An antibody Fv against a bacterial DUF5615 protein

Our target is a bacterial protein containing a DUF5615 domain, and this sequence may be just one domain of it: MSRIFICLYLDEDVNVLVADLLHARGFDVITTRDAGQLHATDAEQLAYAISQARTLVTHNRTDFEELIQKYFDLGQTHYGVIFAVRRSPQEIAQRLLAILNQITSDEMQNQVRYI

The site spans helices, a strand near the end of the chain, and adjoining loops. Our binder is an antibody Fv, which starts as: VH: EVQLLESGGGLVQPGGSLRLSCAASGFTFSKKVMSWVRQAPGKGLEWVSAISGRGVQTYYADSVKGRFTISRDNSKNTLYLQMNSLRAEDTAVYYCARAKSIFSWAFDLWGRGTLVTVSS VL: QSVLTQPPSVSAAPGQKVTISCSGSSSNIGGSLVSWYQQLPGTAPKLLIYDDDKRASGIPDRFSGSKSGTSATLGITGLQTGDEADYYCGTLDNSLNAYVFGGGTKLTVL

Folding the sequences together gives this model.
Amino acid sequence: MSRIFICLYLDEDVNVLVADLLHARGFDVITTRDAGQLHATDAEQLAYAISQARTLVTHNRTDFEELIQKYFDLGQTHYGVIFAVRRSPQEIAQRLLAILNQITSDEMQNQVRYI
Amino acid sequence: EVQLLESGGGLVQPGGSLRLSCAASGFTFSKKVMSWVRQAPGKGLEWVSAISGRGVQTYYADSVKGRFTISRDNSKNTLYLQMNSLRAEDTAVYYCARAKSIFSWAFDLWGRGTLVTVSS
Amino acid sequence: QSVLTQPPSVSAAPGQKVTISCSGSSSNIGGSLVSWYQQLPGTAPKLLIYDDDKRASGIPDRFSGSKSGTSATLGITGLQTGDEADYYCGTLDNSLNAYVFGGGTKLTVL
Repeated sequence: MSRIFICLYLDEDVNVLVADLLHARGFDVITTRDAGQLHATDAEQLAYAISQARTLVTHNRTDFEELIQKYFDLGQTHYGVIFAVRRSPQEIAQRLLAILNQITSDEMQNQVRYI
Repeated sequence: EVQLLESGGGLVQPGGSLRLSCAASGFTFSKKVMSWVRQAPGKGLEWVSAISGRGVQTYYADSVKGRFTISRDNSKNTLYLQMNSLRAEDTAVYYCARAKSIFSWAFDLWGRGTLVTVSS
Repeated sequence: QSVLTQPPSVSAAPGQKVTISCSGSSSNIGGSLVSWYQQLPGTAPKLLIYDDDKRASGIPDRFSGSKSGTSATLGITGLQTGDEADYYCGTLDNSLNAYVFGGGTKLTVL
């Protein structure tokens, strides 16, 4: 499914208040709890985000970089990953909004960002 | 010993073609993003092109897109740059470089460079 | 010109500190990891700093990197005459789908 606006999927370590703050601004965000993925491995989390054409937001840079490396090596498509430093939920939401307001879903495809 | 060695530079007329090679040793070549970076005399560094470890993904600077083709032969541990429709502004030392990771393309290994001169 | 802006030159005396700035945008420094390179006269570039602030293998701790917003900074303390070189910042630009270098900074140690 092709979409103009980025849709997010938040990893279980990302504070759910981030989702609430982005929902208040009208953005499409789901959490691991919403998706029933609380016991999923990192590989399953990434695969789920891809199945939903969603950009993954996570604090777990090392494990997900390793997974993204495999997708890159095989030429497989993903819908982007945003690595966030641990910050207050308000600051994370603010940094995410800068991306969401400037970058389309197509432009985020296969991209990696660090906030 | 970990190294990159470029070859194939020389003098060529405008509109001509030239193929550069870069021989890699001492690391698993097929797992690394490889890149060409050039430097015109007295000028700064300019990124030219990159290719994924398997060769499936290629990237080009706008200044060379459509004229240059990056490729690799992993069985020979060799990176190539085919340069067509050469122009005077392509005159530079061409470096072969290895990216440390796909996430930053920090170039942690460089060759000595090979000079390409495009002149009438 | 360069997508990333650096001062053309800086200078300082042996033993002193210098900083070199690199100014970009949200499509490069603001969302991508920054590297710094040293190029001694007549030689190929050498990686100094990667991932914004990590030193490459063999690089002494008097070299440091940092980033704030869309700007990055290379710091060099305890300047030595052997530090005279050109210094480049570099990073991925997600809008261009390309790697970009700064224009370079010539460091003179007086």

Every structure here is predicted, and every change in binding comes from computation rather than measurement. Binder residues carry H: or L: for the heavy or light chain, numbered sequentially along each, and target residues have no prefix. The parent sequence is always the best design so far.

At the outset, the heavy chain gathers around Phe72 and its helix, while the light chain meets the strand from Gln111 to Tyr114 and reaches Arg61.

We begin with H:Gln57 to Lys, H:Ile102 to Val and H:Phe103 to Leu. The prediction is a large affinity loss. In the parent sequence, H:Gln57 hydrogen-bonds to the Phe72 backbone, H:Ile102 rests on Gln69 and Phe72, and H:Phe103 covers Glu65, Ile68, Gln69 and Val112. The variant has no reliable pose. Shrinking two neighboring hydrophobic side chains may leave that surface poorly filled.

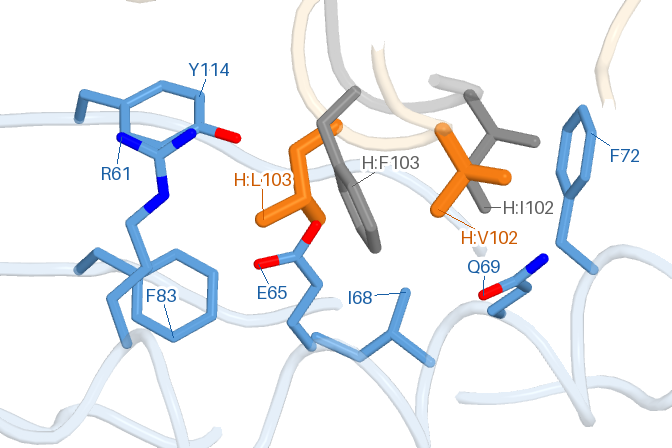
H:Phe103 to Leu and H:Ile102 to Val near Ile68, Gln69 and Phe72, with old side chains gray, new ones orange and target residues blue. Throughout, dashed lines are the polar contacts of just the one model drawn; the text goes by what most predictions agree on, which may be fewer bonds.

With L:Ser27 to Asn and L:Asn94 to Asp, the interface is predicted to bind worse. Position 27 only grazes Arg113 either way. L:Asp94 gains a salt bridge to Arg113 but gives up the packing on Gln111, and L:Lys54 now sits near the similarly charged Arg61. Those costs may outweigh the new charge pair.

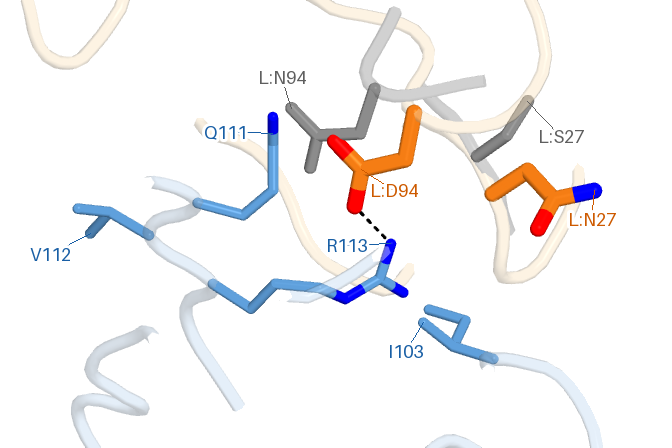
L:Asn94 to Asp and L:Ser27 to Asn, with Gln111 and Arg113.

H:Ser52 to Val and H:Phe103 to Arg render the binder far less sticky in the model. It cannot be placed with confidence, so we reason from the old contacts. Valine may crowd Phe72, where the small serine sat, and arginine brings a charge to the nonpolar Ile68 and Val112.

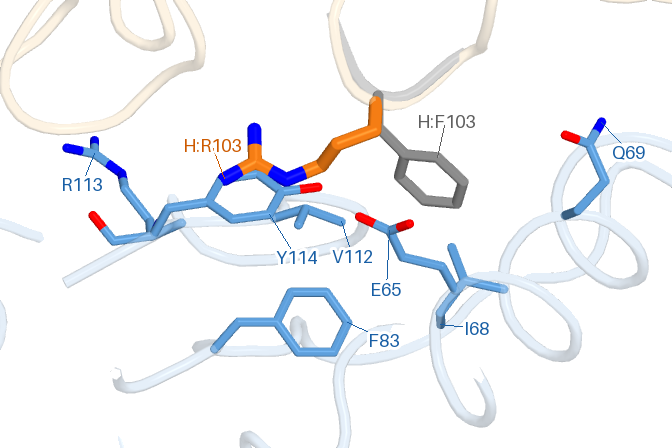
H:Phe103 to Arg, overlaid on the parent pose, near Glu65, Ile68 and Val112.

Next come H:Gln57 to Lys and L:Gly31 to Ser, flagged for a predicted drop in affinity. The lysine still lies against Phe72 but loses the hydrogen bond to its backbone. L:Ser31 keeps the backbone bond to Tyr114 and adds packing on Arg113. Nearby, L:Asn94 gains a hydrogen bond to Arg113 but leaves Gln111, and L:Ser26 loses its backbone bond to Arg113. The lost bonds plausibly tip the balance.

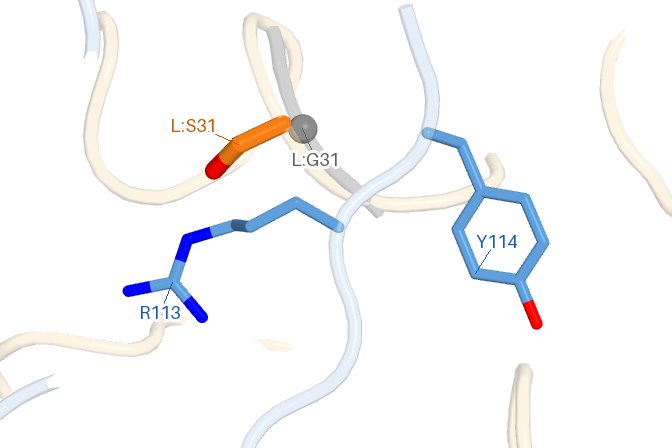
L:Gly31 to Ser beside Arg113 and Tyr114.

For the variant with H:Tyr59 to Trp and L:Asn94 to Arg, computed binding is much weaker. No dependable pose emerges. The tyrosine only brushed Phe72, and tryptophan may be too bulky there, while the arginine would put a positive charge beside Arg113.

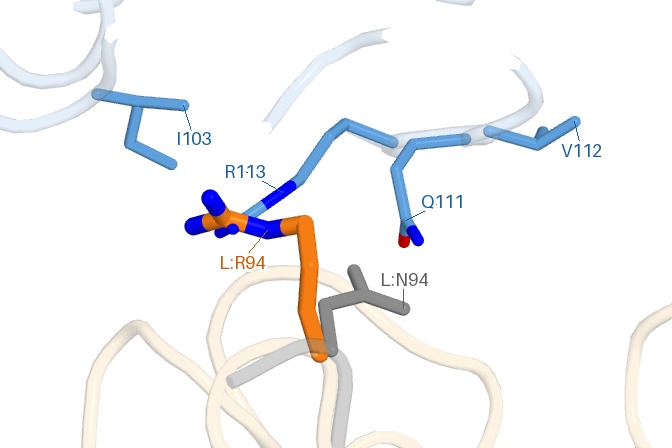
L:Asn94 to Arg, overlaid on the parent pose, near Gln111 and Arg113.

L:Leu33 to Ile and L:Asn94 to Ser leave the binder much less sticky by prediction. Again the pose is uncertain. Isoleucine branches closer to the backbone than leucine and may fit Tyr114 poorly, and serine offers less surface to Gln111 and Arg113.

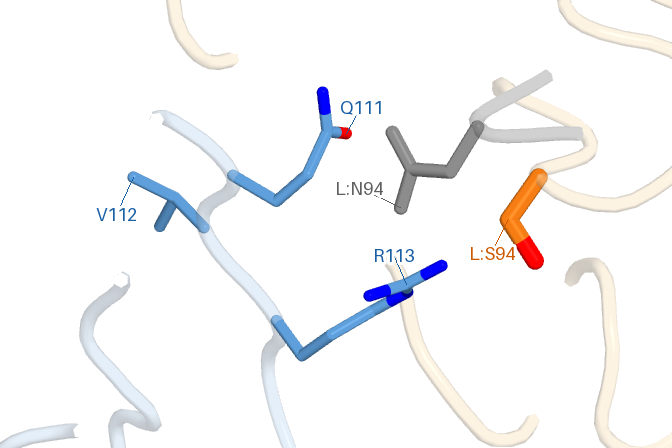
L:Asn94 to Ser, with Gln111, Val112 and Arg113.

Now take L:Gly31 to Ser, L:Leu33 to Pro and L:Asn94 to Gln. The model flags a steep loss of affinity, and it finds no convincing placement. We have already seen L:Ser31 keep its bond to Tyr114, so suspicion falls more on the other two. Proline removes the leucine that lay on Tyr114 and could distort the loop.

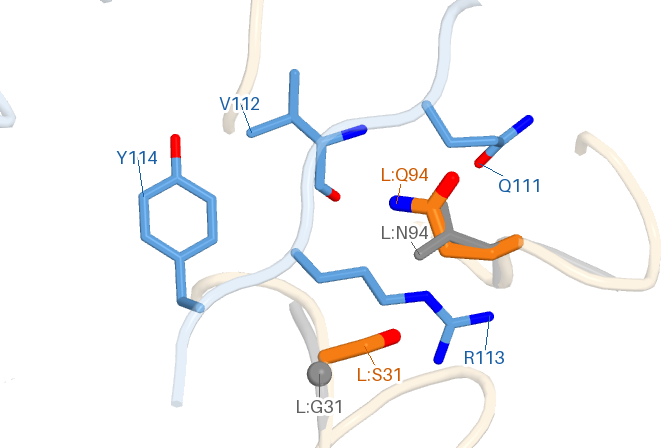
L:Asn94 to Gln and L:Gly31 to Ser, overlaid on the parent pose, along Gln111 to Tyr114.

With H:Ile102 to Leu, L:Ser26 to Arg and L:Asn97 to His, the interface is expected to bind far worse. The complex has no trustworthy pose. Leucine changes the shape presented to Gln69 and Phe72, and arginine adds positive charge where the backbone bonded to Arg113. L:Asn97 had hardly reached Gln111. We cannot separate the three effects.

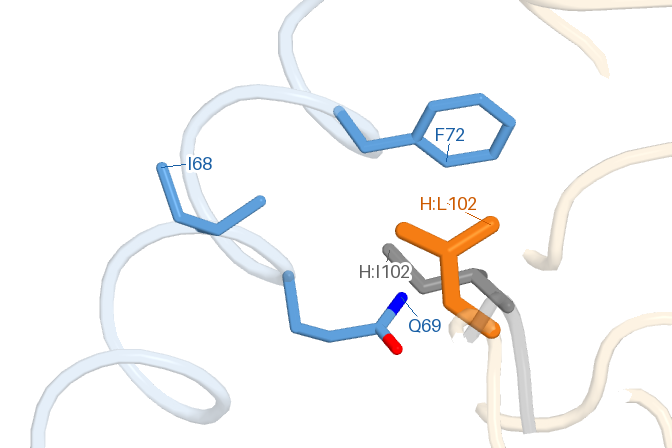
H:Ile102 to Leu near Ile68, Gln69 and Phe72.

L:Gly30 to Asn and L:Asp51 to Asn make the modelled binder far less sticky. Its position on the target becomes uncertain. The glycine only skimmed Tyr114, but the aspartate formed a salt bridge with Arg61, which neutral asparagine cannot do. That is the likelier cause, though asparagine at 30 could also strain the loop.

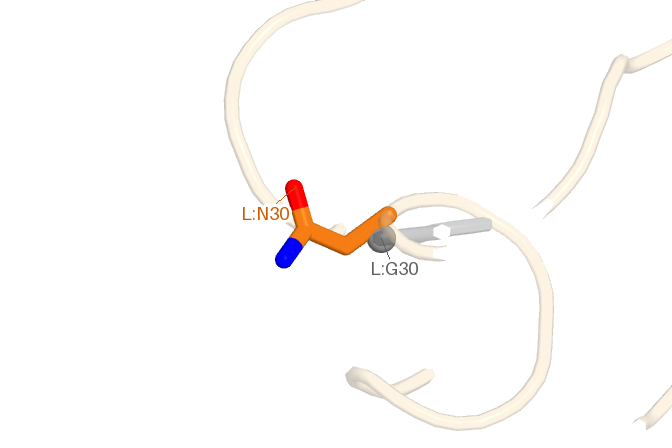
L:Gly30 to Asn, overlaid on the parent pose, with no target residue near enough to draw.

On H:Phe103 to Leu with L:Leu33 to Tyr, the flag is a large predicted affinity loss. There is no credible pose to inspect. Leucine probably covers less of Ile68 and Val112 than the ring did, and tyrosine may be too large to sit against Tyr114.

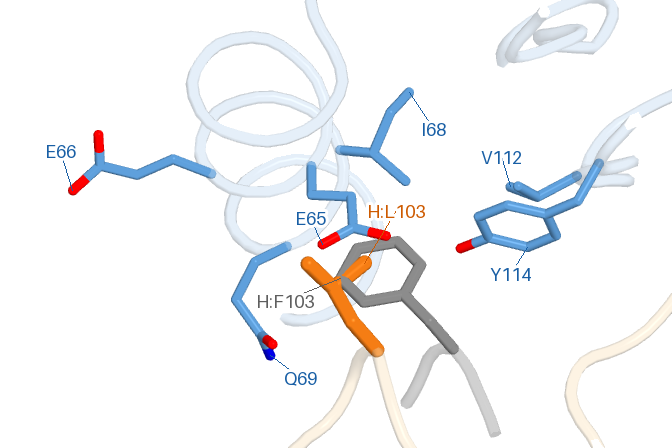
H:Phe103 to Leu, overlaid on the parent pose, near Glu65, Ile68, Gln69 and Val112.

For H:Val56 to Ile and L:Asp51 to Glu, the interface is predicted to bind better. The valine had no lasting contact, whereas isoleucine, one carbon larger, reaches Leu74. Glutamate preserves the salt bridge to Arg61. Elsewhere, L:Asn94 gains hydrogen bonds to Gln111 and Arg113, while H:Arg54 loses its bond to the Asp73 backbone. Added hydrophobic contact with the charge pair intact seems a reasonable explanation. Both mutations enter the parent sequence.

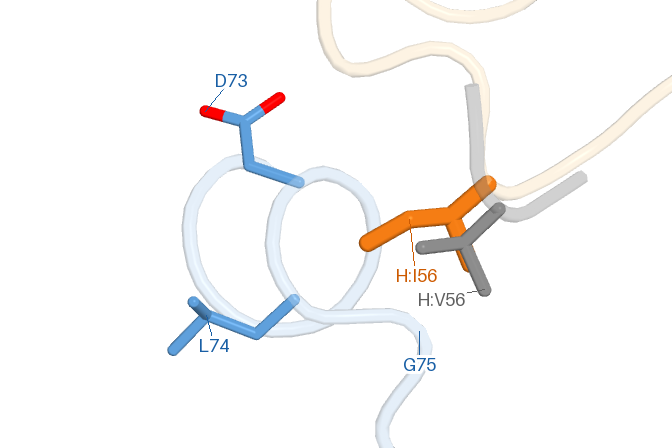
H:Val56 to Ile beside Asp73, Leu74 and Gly75.

L:Gly30 to Ser, L:Asn94 to Leu and L:Asn97 to Arg render the binder stickier in the model. Position 30 remains at the fringe of Arg113 and Tyr114. L:Leu94 trades the asparagine's hydrogen bonds for broader packing on Ile103, Glu107, Gln111 and Arg113. Where L:Asn97 just brushed Gln111, the long arginine hydrogen-bonds to the backbone of Asp106, Glu107 and Gln109, and backbone oxygens at a helix end are natural partners for it. New hydrogen bonds also join L:Ser32 and the L:Ser27 backbone to Arg113, and L:Ser95 to Glu107. The wider footprint probably explains the gain, and all three mutations carry forward.

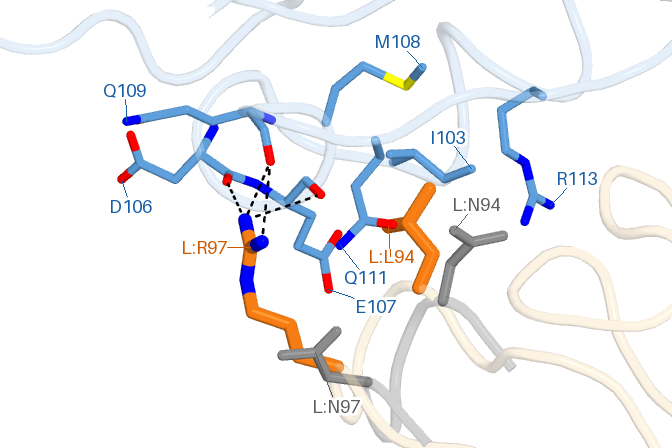
L:Asn94 to Leu and L:Asn97 to Arg, with Ile103, Asp106, Glu107, Gln109, Gln111 and Arg113.

Then we have H:Tyr59 to Phe, H:Phe103 to Arg and L:Leu94 to Tyr, flagged for a sharp fall in predicted affinity. The model no longer settles on a pose. Position 59 had only light contact with Phe72, but arginine again replaces the ring on Ile68 and Val112, and tyrosine may overfill the space leucine occupied by Ile103.

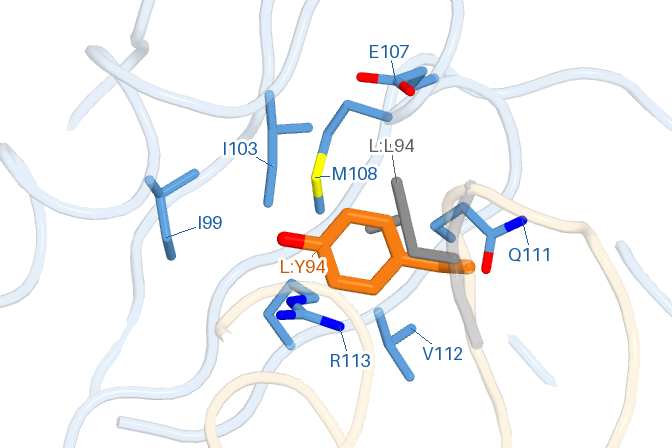
L:Leu94 to Tyr, overlaid on the parent pose, near Ile103, Glu107, Gln111 and Arg113.

With H:Tyr59 to Phe and L:Ser26 to Thr, computed binding improves. Without the hydroxyl, the ring at 59 goes from grazing Phe72 to packing against it. L:Thr26 keeps the packing on Gln102 and the backbone bond to Arg113, but loses the serine's hydrogen bond to Gln102. The closer aromatic contact is the likelier benefit, which also suggests that the previous variant suffered from its other mutations. Both mutations are kept.

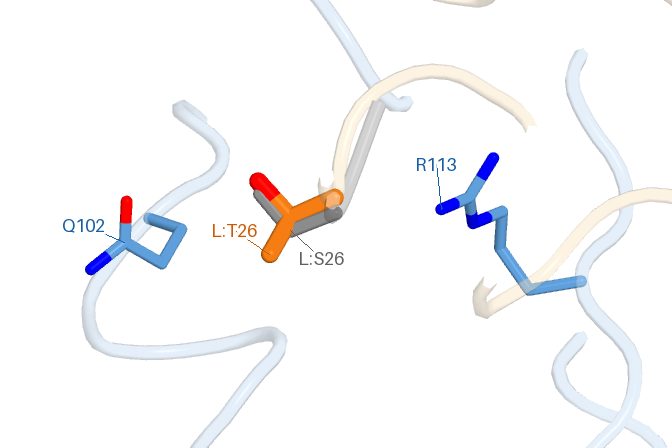
L:Ser26 to Thr beside Gln102 and Arg113.

That variant is our best overall, with a confidently modelled interface and far stronger predicted binding than the start. It carries H:Ile56, H:Phe59, L:Thr26, L:Ser30, L:Glu51, L:Leu94 and L:Arg97, and its sequence is: VH: EVQLLESGGGLVQPGGSLRLSCAASGFTFSKKVMSWVRQAPGKGLEWVSAISGRGIQTFYADSVKGRFTISRDNSKNTLYLQMNSLRAEDTAVYYCARAKSIFSWAFDLWGRGTLVTVSS VL: QSVLTQPPSVSAAPGQKVTISCSGSTSNISGSLVSWYQQLPGTAPKLLIYEDDKRASGIPDRFSGSKSGTSATLGITGLQTGDEADYYCGTLDLSLRAYVFGGGTKLTVL

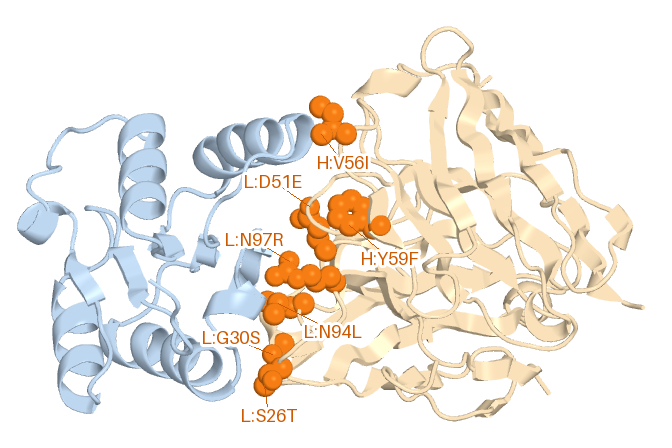
The final complex, with the target pale blue, the binder pale orange and side chains that differ from the start as orange spheres.

So what does this target want? Mutations always came in groups, so advice on any single position is an inference. On the heavy chain, the predictions favor close, mostly nonpolar packing around Phe72 from H:Val33, H:Ser52, H:Phe59 and H:Ile102, with H:Gln57 bonding to its backbone and H:Ile56 reaching Leu74. They favor the aromatic H:Phe103 over Ile68 and Val112.

On the light chain, they favor an acid at 51 for Arg61, leucine at 33 against Tyr114, a medium-sized hydrophobe at 94 by Ile103, and arginine at 97 for the backbone around Glu107. Small residues at 26, 27, 31 and 32 supply hydrogen bonds to Arg113 and Tyr114.

The predictions disfavor neutralizing that acid, adding positive charge at 26 or 94 beside Arg113, and replacing H:Phe103, H:Ile102 or L:Leu33. Every variant that altered one of those three lost its reliable pose, even when the replacement was chemically similar.